A leucine on one of the target's helices lay at the heart of the binding site, with other nonpolar side chains around it and a pair of arginines nearby. The target was a peptidoglycan binding-like domain-containing protein from Jiangella, and the binder was a 121-residue nanobody. Every structure here was modelled, and every outcome was predicted from those models rather than measured.

Target sequence: MPEAVVVEVVPYPGPDVFGAGKVNDYVLLIGSALVLRGKKYRDLYKEGPSRSWSSTDQAAVKAFQEDQGWKGADADGIPGKQTWERLGLG

Starting nanobody: QVQLQESGGGLVQAGGSLRLSCTTSGFISSLTIISWFRQAPGEEREFVGAILVLVGITDYADSVKGRFTISRDNAKNTFYLQMNSLKTEDTAVYYCARRPVSSPEDEYDVWGQGTQVTVSS

A model of the two together, with the target as the first chain:
């Protein structure tokens, strides 16, 4: 993903870009979207989102998923296509 | 050094539309949230809506959702607030403000001077 994409819907990139050890712009994008979506998620990002996946990203995604009414495996803190779309990204 | 300047305010009849502009002087990084706020006399400043510059996704206060839209003109470094179906309770001074994505929600570091919107019945 280019550094400064300002206008477009970003198609869901698949699950392989997220999770432990992943470093990429999709990780930064999902954290930035969570910061927009509410104080609850933003407060987890104490120094802002980054390109490196951490437990902070997983906690914030999980909280968002639970707020959408999802449970168990559907709220595991890994963004699926529905999570991506509910954040307004794709 | 970034500055924001609102324009486009004025007098409009209820049910009408108005578009506000927030013009930036200086670079706005994609990791920026631009927000609109409003304040009526004797009231606290109220969040209206926000845009995440990186991808253009938006969020709105319930009181304006479906009626107001935020957008950006990339060529001119201008952000817009399109206000439709205006009501007298939308009368206020409207401000645009900026914060980095990394900043806490209440730490907007640049504010415009405001533009008056008056909605008559």
């Amino acid at each position: 993903m280019p550094e400064a994409v300002v206008v477009e819907v970003v198609p869901y990139p698949g699950p392989d870009v997220f999770g432990a050890g992943k470093v990429n712009d999709y990780v930064l994008l999902i954290g930035s979207a969570l910061v927009l979506r509410g104080k609850k998620y933003r407060d987890l990002y104490k120094e802002g989102p980054s390109r490196s996946w951490s437990s902070t990203d997983q906690a914030a995604v999980k909280a968002f998923q639970e707020d959408q009414g999802w449970k168990g495996a559907d709220a595991d803190g890994i963004p699926g296509k529905q999570t991506w779309e509910r954040l307004g990204l794709g | 050094q970034v500055q924001l300047q609102e324009s486009g305010g004025g007098l409009v009849q209820a049910g009408g539309s108005l578009r506000l502009s927030c013009t930036t002087s200086g670079f706005i990084s994609s990791l920026t949230i631009i927000s609109w706020f409003r304040q009526a006399p004797g009231e606290e400043r109220e969040f209206v809506g926000a845009i995440l510059v990186l991808v253009g996704i938006t969020d709105y206060a319930d009181s304006v959702k479906g009626r107001f839209t935020i957008s950006r003109d990339n060529a001119k470094n201008t952000f817009y607030l399109q206000m439709n179906s205006l009501k007298t309770e939308d009368t206020a001074v409207y401000y645009c403000a900026r914060r980095p994505v990394s900043s806490p929600e209440d730490e907007y570091d640049v504010w415009g001077q405001g533009t008056q919107v008056t909605v008559s019945s």

Numbering ran sequentially along each chain, not by an antibody scheme. At the start, the central leucine, target Leu36, was covered by the binder's Ile33 from CDR1 and Leu52, Ile57 and Asp59 from CDR2. Binder Asp59 also formed a salt bridge with target Arg37, as did Glu105 of CDR3 with target Arg42. Each mutant was made from the best design so far, called the parent.

Asp106Thr, in CDR3, was predicted to destabilize the complex and was dropped. Neither side chain had a steady contact with the target, yet the salt bridge between binder Asp59 and target Arg37 disappeared. The effect was presumably indirect.

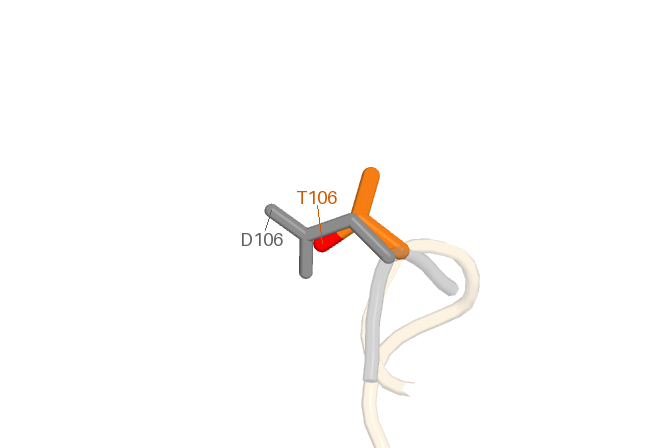
Asp106Thr is shown with the old binder laid onto the new pose, the old side chain gray and the new one orange; target residues, blue in close-ups, are too distant to appear here. The close-ups each come from a single predicted structure, whose polar contacts are dashed; the text counts only contacts that most of the models share.

Relative to the parent, Ile57Met greatly weakened the predicted association. In CDR2, the isoleucine had rested against target Ala33, Leu36 and Gly88, whereas the mutant could not be placed reliably. Methionine is also nonpolar, so this patch may have needed the compact, branched shape of isoleucine.

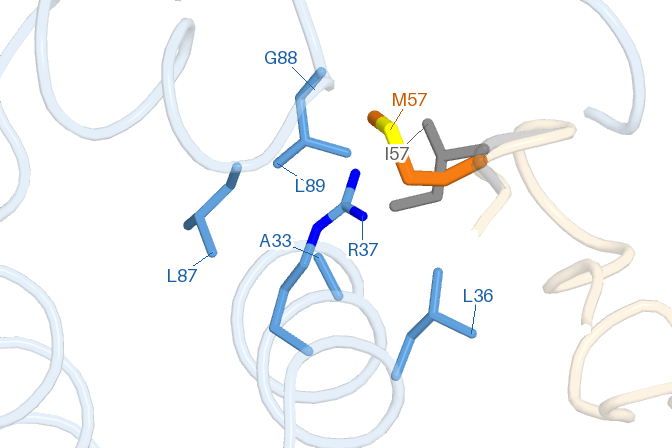
Ile57Met is laid onto the parent's pose near target Ala33, Leu36 and Gly88.

Checked in silico, Val53Trp looked like a severe downgrade. This CDR2 valine had no lasting target contact, but with tryptophan no convincing binding mode emerged. The bulky ring may have disturbed the loop that carried the contacting residues on either side.

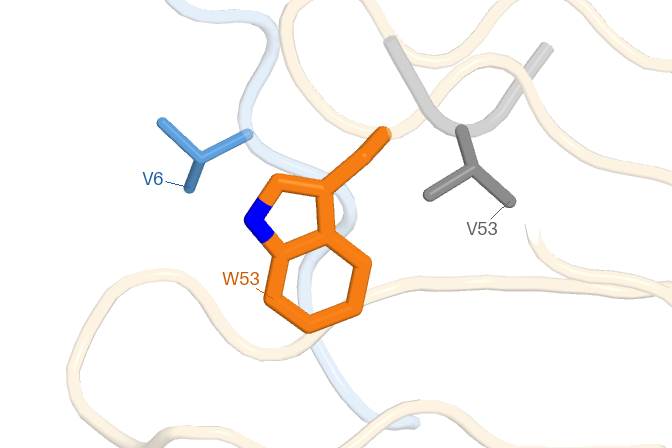
Val53Trp is shown with target Val6.

Leu54Ile sharply destabilized the modelled complex. The CDR2 leucine had packed against target Leu29, and the mutant's position on the target was uncertain. Since these side chains are isomers, the likely problem was shape: isoleucine branches closer to the backbone.

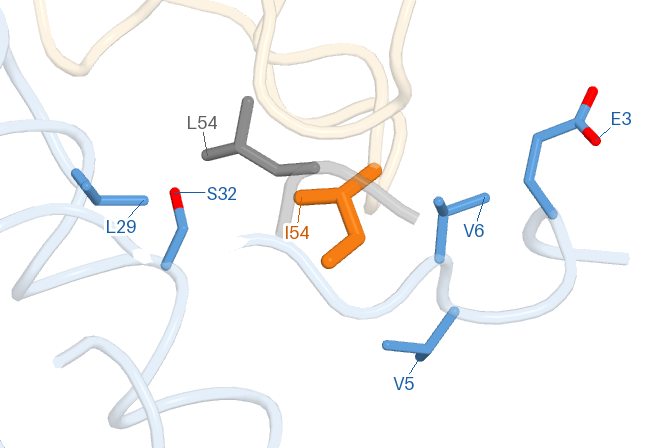
Leu54Ile is shown with target Val5, Val6, Leu29 and Ser32.

Glu105Val strengthened the predicted association and became the parent. The glutamate had lain against target Arg42 and paired with its charge; valine still touched that arginine and also reached target Val35. The binder shifted, so that its Asp59 switched salt-bridge partners from target Arg37 to Arg42, and its Arg99 no longer sat near the like charge of Arg42. Binder Val55 gained target Leu89, while binder Val101 replaced Leu31 against target Leu28. Giving up a salt bridge probably paid because another acid took it over while valine added nonpolar packing.

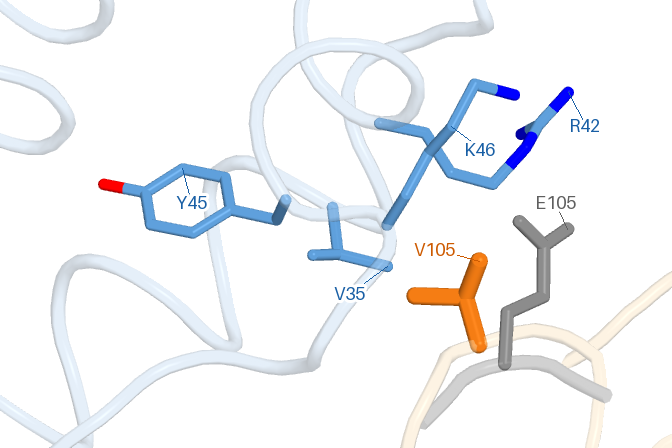
Glu105Val is shown with target Val35, Arg42, Tyr45 and Lys46, the old binder laid onto the new pose.

In the model, Val53Thr looked like a downgrade and was set aside. Both side chains only grazed target Val6, but binder Val55 lost its contact with target Leu89. Threonine is about the size of valine, so its hydroxyl may have unsettled this stretch of CDR2.

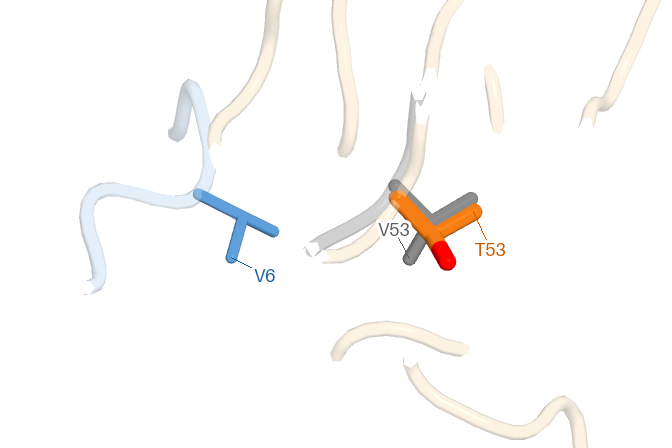
Val53Thr is shown with target Val6.

The computed outcome of Val55Met was a much less stable complex. The CDR2 valine had leaned on target Leu89, and methionine left the binder without a dependable placement. A longer side chain may not have fitted there.

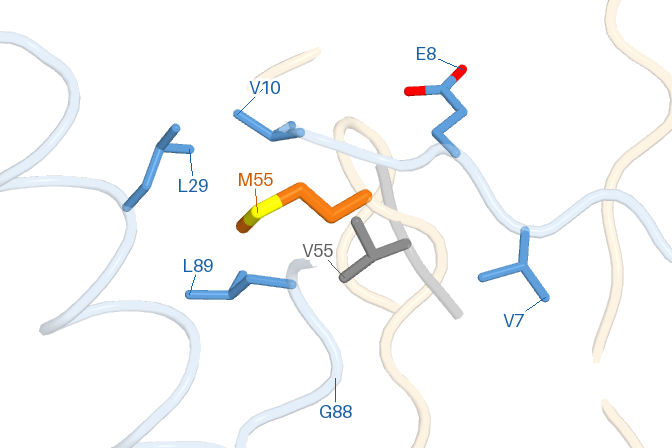
Val55Met is shown with target Val7, Val10, Leu29 and Leu89.

Compared with the parent, Leu54Val weakened the predicted association. Leucine had packed against target Val7 and Leu29 and shared a backbone hydrogen bond with Val7. Valine merely brushed those residues and target Glu8 and Val10, and binder Leu52 came away from target Leu36. The shorter side chain apparently lacked the reach.

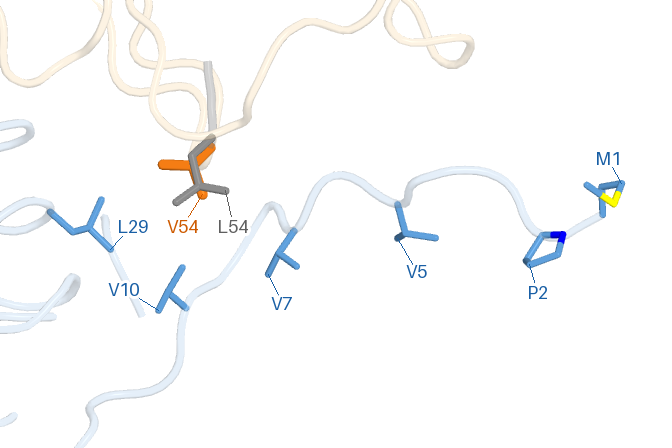
Leu54Val is shown with target Val5, Val7, Val10 and Leu29.

Ser103Ala looked like an upgrade in silico and was carried forward alongside Glu105Val. Either residue at this CDR3 position only skimmed target Glu47, Gly48 and Pro49, but binder Val105 gained packing against target Lys46. Removing the hydroxyl may have let the loop settle better, although the contacts at position 103 did not explain the gain.

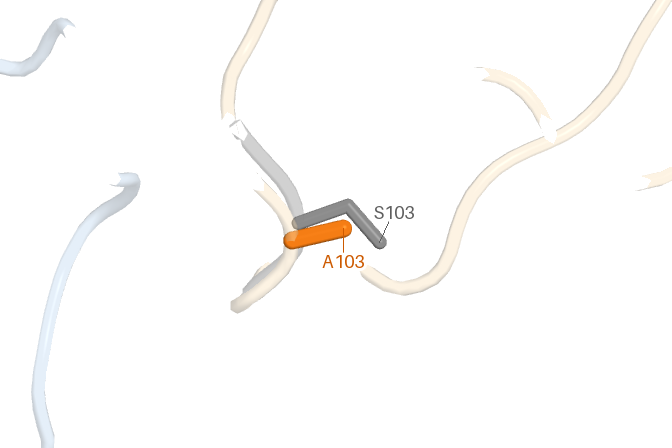
Ser103Ala is shown with no target residue near enough to be drawn.

Ile51Asp was predicted to destabilize the complex severely. The isoleucine, at the base of CDR2, had made only glancing contact with target Leu36, yet the mutant found no credible pose. This position usually faces the nanobody's core, where a charge could disrupt the support beneath the loop.

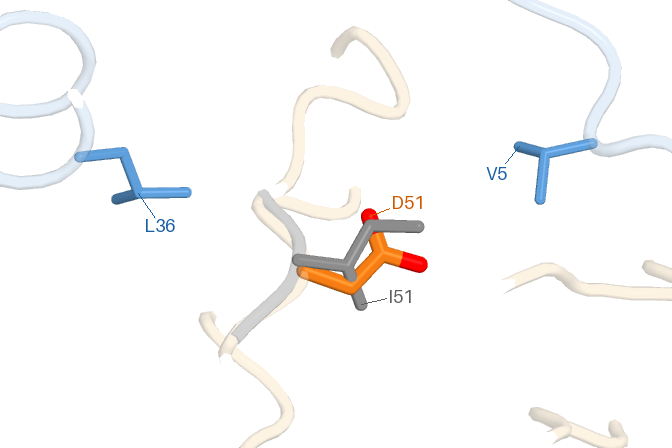
Ile51Asp is laid onto the parent's pose with target Val5 and Leu36.

Against the parent, Val105Ala greatly weakened the modelled association. Valine had nestled among target Val35, Arg42, Tyr45 and Lys46, with a backbone hydrogen bond to Lys46. Alanine kept only the Arg42 contact, suggesting that this hollow needed nonpolar bulk and that being uncharged was not enough.

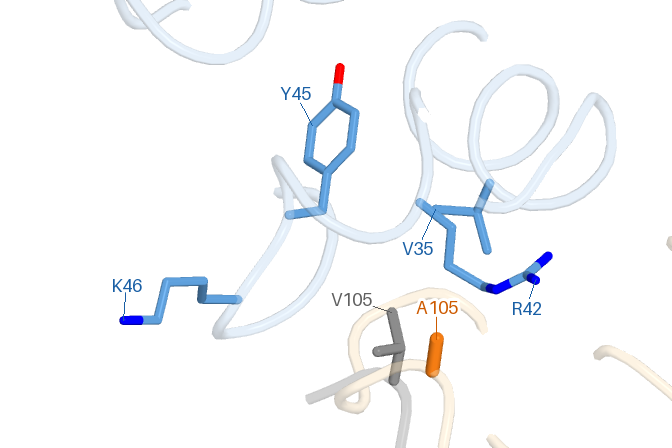
Val105Ala is shown with target Val35, Arg42, Tyr45 and Lys46.

Val105Glu, which restored the starting residue, looked like a large downgrade by computation. In place of valine's packing and backbone hydrogen bond, glutamate scarcely reached target Arg42, and binder Asp59 lost its salt bridge to that arginine too. Binder Leu54 and Pro104 parted from target Val10 and Glu47, respectively, and a new contact between binder Asn74 and target Val5 did not compensate. The reversal supported the idea that this hollow suited a nonpolar occupant despite the positive charges beside it.

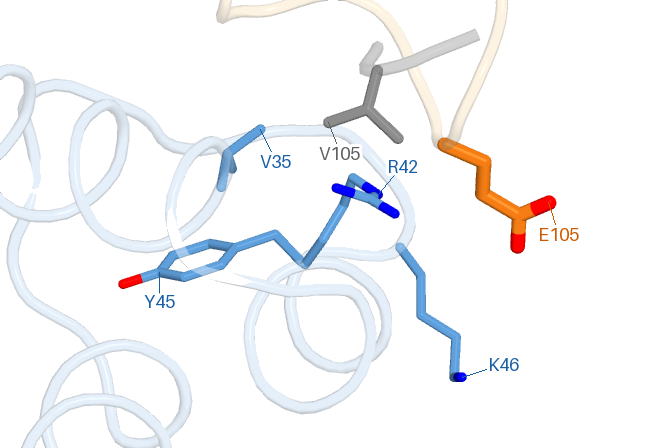
Val105Glu is shown with target Val35, Arg42, Tyr45 and Lys46.

Asp59Leu left the modelled complex far less stable, with no trustworthy pose. The aspartate had both touched target Leu36 and formed the salt bridge to target Arg42. Leucine could in principle supply the packing, so the missing charge was the likelier cause.

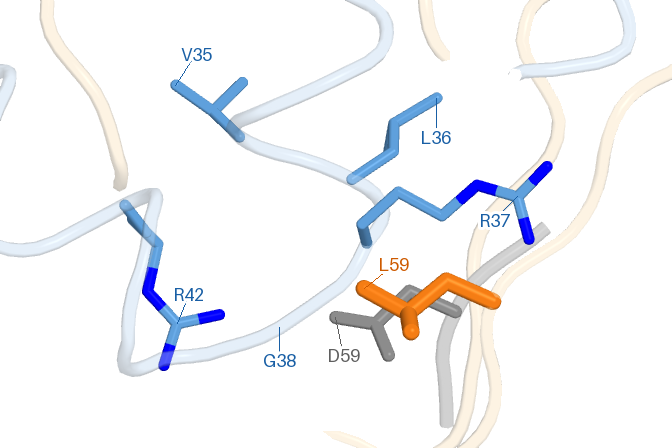
Asp59Leu is shown with target Leu36, Arg37 and Arg42.

Relative to the parent, Leu52Thr sharply weakened the expected association. The CDR2 leucine had lain against Ser32 on the target helix, and the mutant had no well-defined placement. Threonine was perhaps too short and polar to cover that surface or brace the neighbouring binder residues.

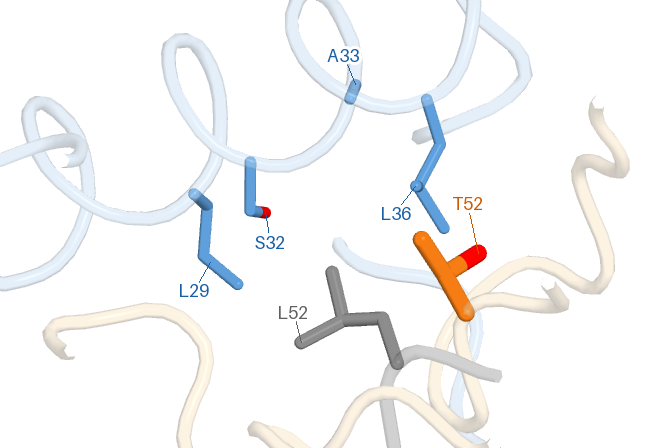
Leu52Thr is shown with target Leu29, Ser32, Ala33 and Leu36.

Checked in silico, Leu54Phe looked like a major downgrade. Phenylalanine met the same target residues as leucine did in this parent, Glu8, Val10 and Leu29, so the local contacts did not explain the result. Over in CDR3, however, Val105 lost both its packing and its backbone hydrogen bond with target Lys46. The larger ring may have nudged the binder enough to loosen that side of the interface.

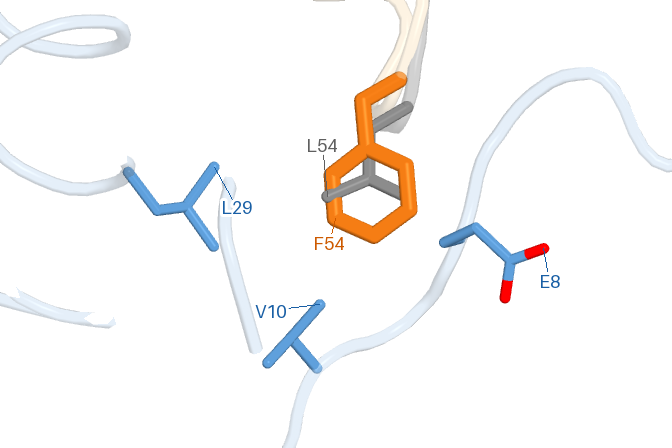
Leu54Phe is shown with target Glu8, Val10 and Leu29.

The predicted outcome of Asp59Phe was strong destabilization. Where aspartate had engaged target Leu36 and Arg42, the aromatic mutant could not be positioned with confidence. Its resemblance to Asp59Leu again pointed to a need for negative charge beside the target's arginines.

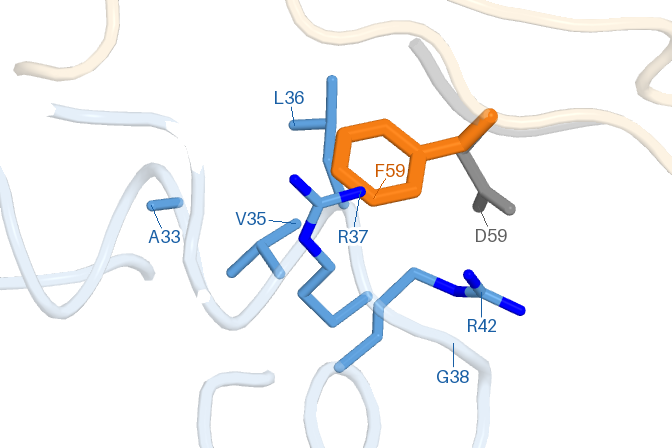
Asp59Phe is laid onto the parent's pose near target Leu36, Arg37 and Arg42.

Val101Ala strengthened the predicted association over the parent and was kept. The CDR3 valine had pressed against target Leu28 and Ser32, whereas alanine only grazed them and target Pro49. The binder shifted: its Ser30 gained a hydrogen bond to the backbone of target Val5, and its Leu54 recovered packing and a backbone hydrogen bond with target Val7, although its Val105 stopped packing against target Lys46. Trimming the side chain probably let CDR1 and CDR2 settle against the target's N-terminal stretch.

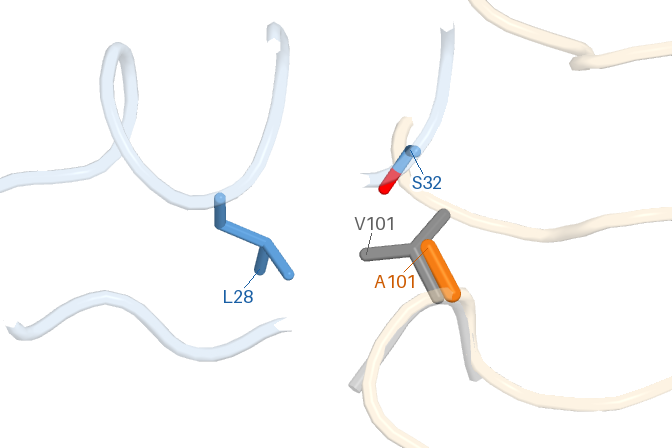
Val101Ala is shown with target Leu28 and Ser32.

The best design overall was Val101Ala/Ser103Ala/Glu105Val, which was predicted to be far better than the starting nanobody and had a confidently modelled interface.

Final nanobody: QVQLQESGGGLVQAGGSLRLSCTTSGFISSLTIISWFRQAPGEEREFVGAILVLVGITDYADSVKGRFTISRDNAKNTFYLQMNSLKTEDTAVYYCARRPASAPVDEYDVWGQGTQVTVSS

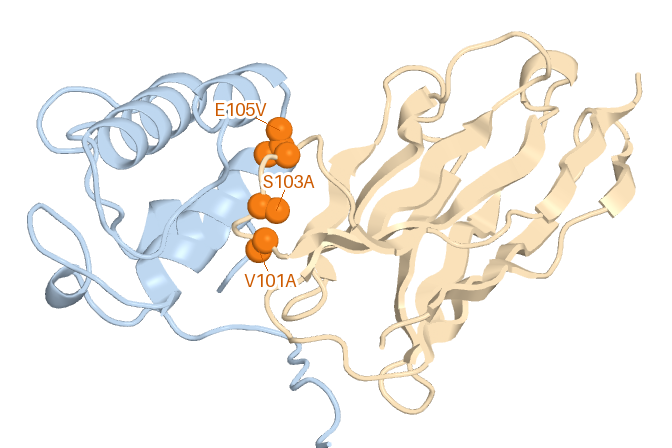
The final complex is shown with the target pale blue, the binder pale orange and the side chains that differ from the start as orange spheres.

Taken together, the predictions favored a binder that covered the target's nonpolar helical face with closely fitting aliphatic side chains. Binder Ile33 and Ile57 sat against target Leu36, Leu54 spanned target Leu29 and the N-terminal valines, and Val55 met target Val9. Binder Leu31 and Ser102 covered target Leu28, while Phe27, Ser30 and framework Arg72 held the target's N-terminal stretch, though these positions and Ile33 were never varied. Near target Arg42, the models preferred an aspartate at binder position 59 for the salt bridge and a valine at 105 for packing, with small alanines at 101 and 103.

The predictions disfavored hydrophobic replacements for binder Asp59, glutamate or alanine at 105, methionine at 55 or 57, and isoleucine, valine or phenylalanine at 54. They also argued against charge at 51, threonine at 52 or 53, and tryptophan at 53. Every CDR2 mutation tried fared worse, even the conservative ones, and all the predicted gains came from smaller, nonpolar side chains in CDR3.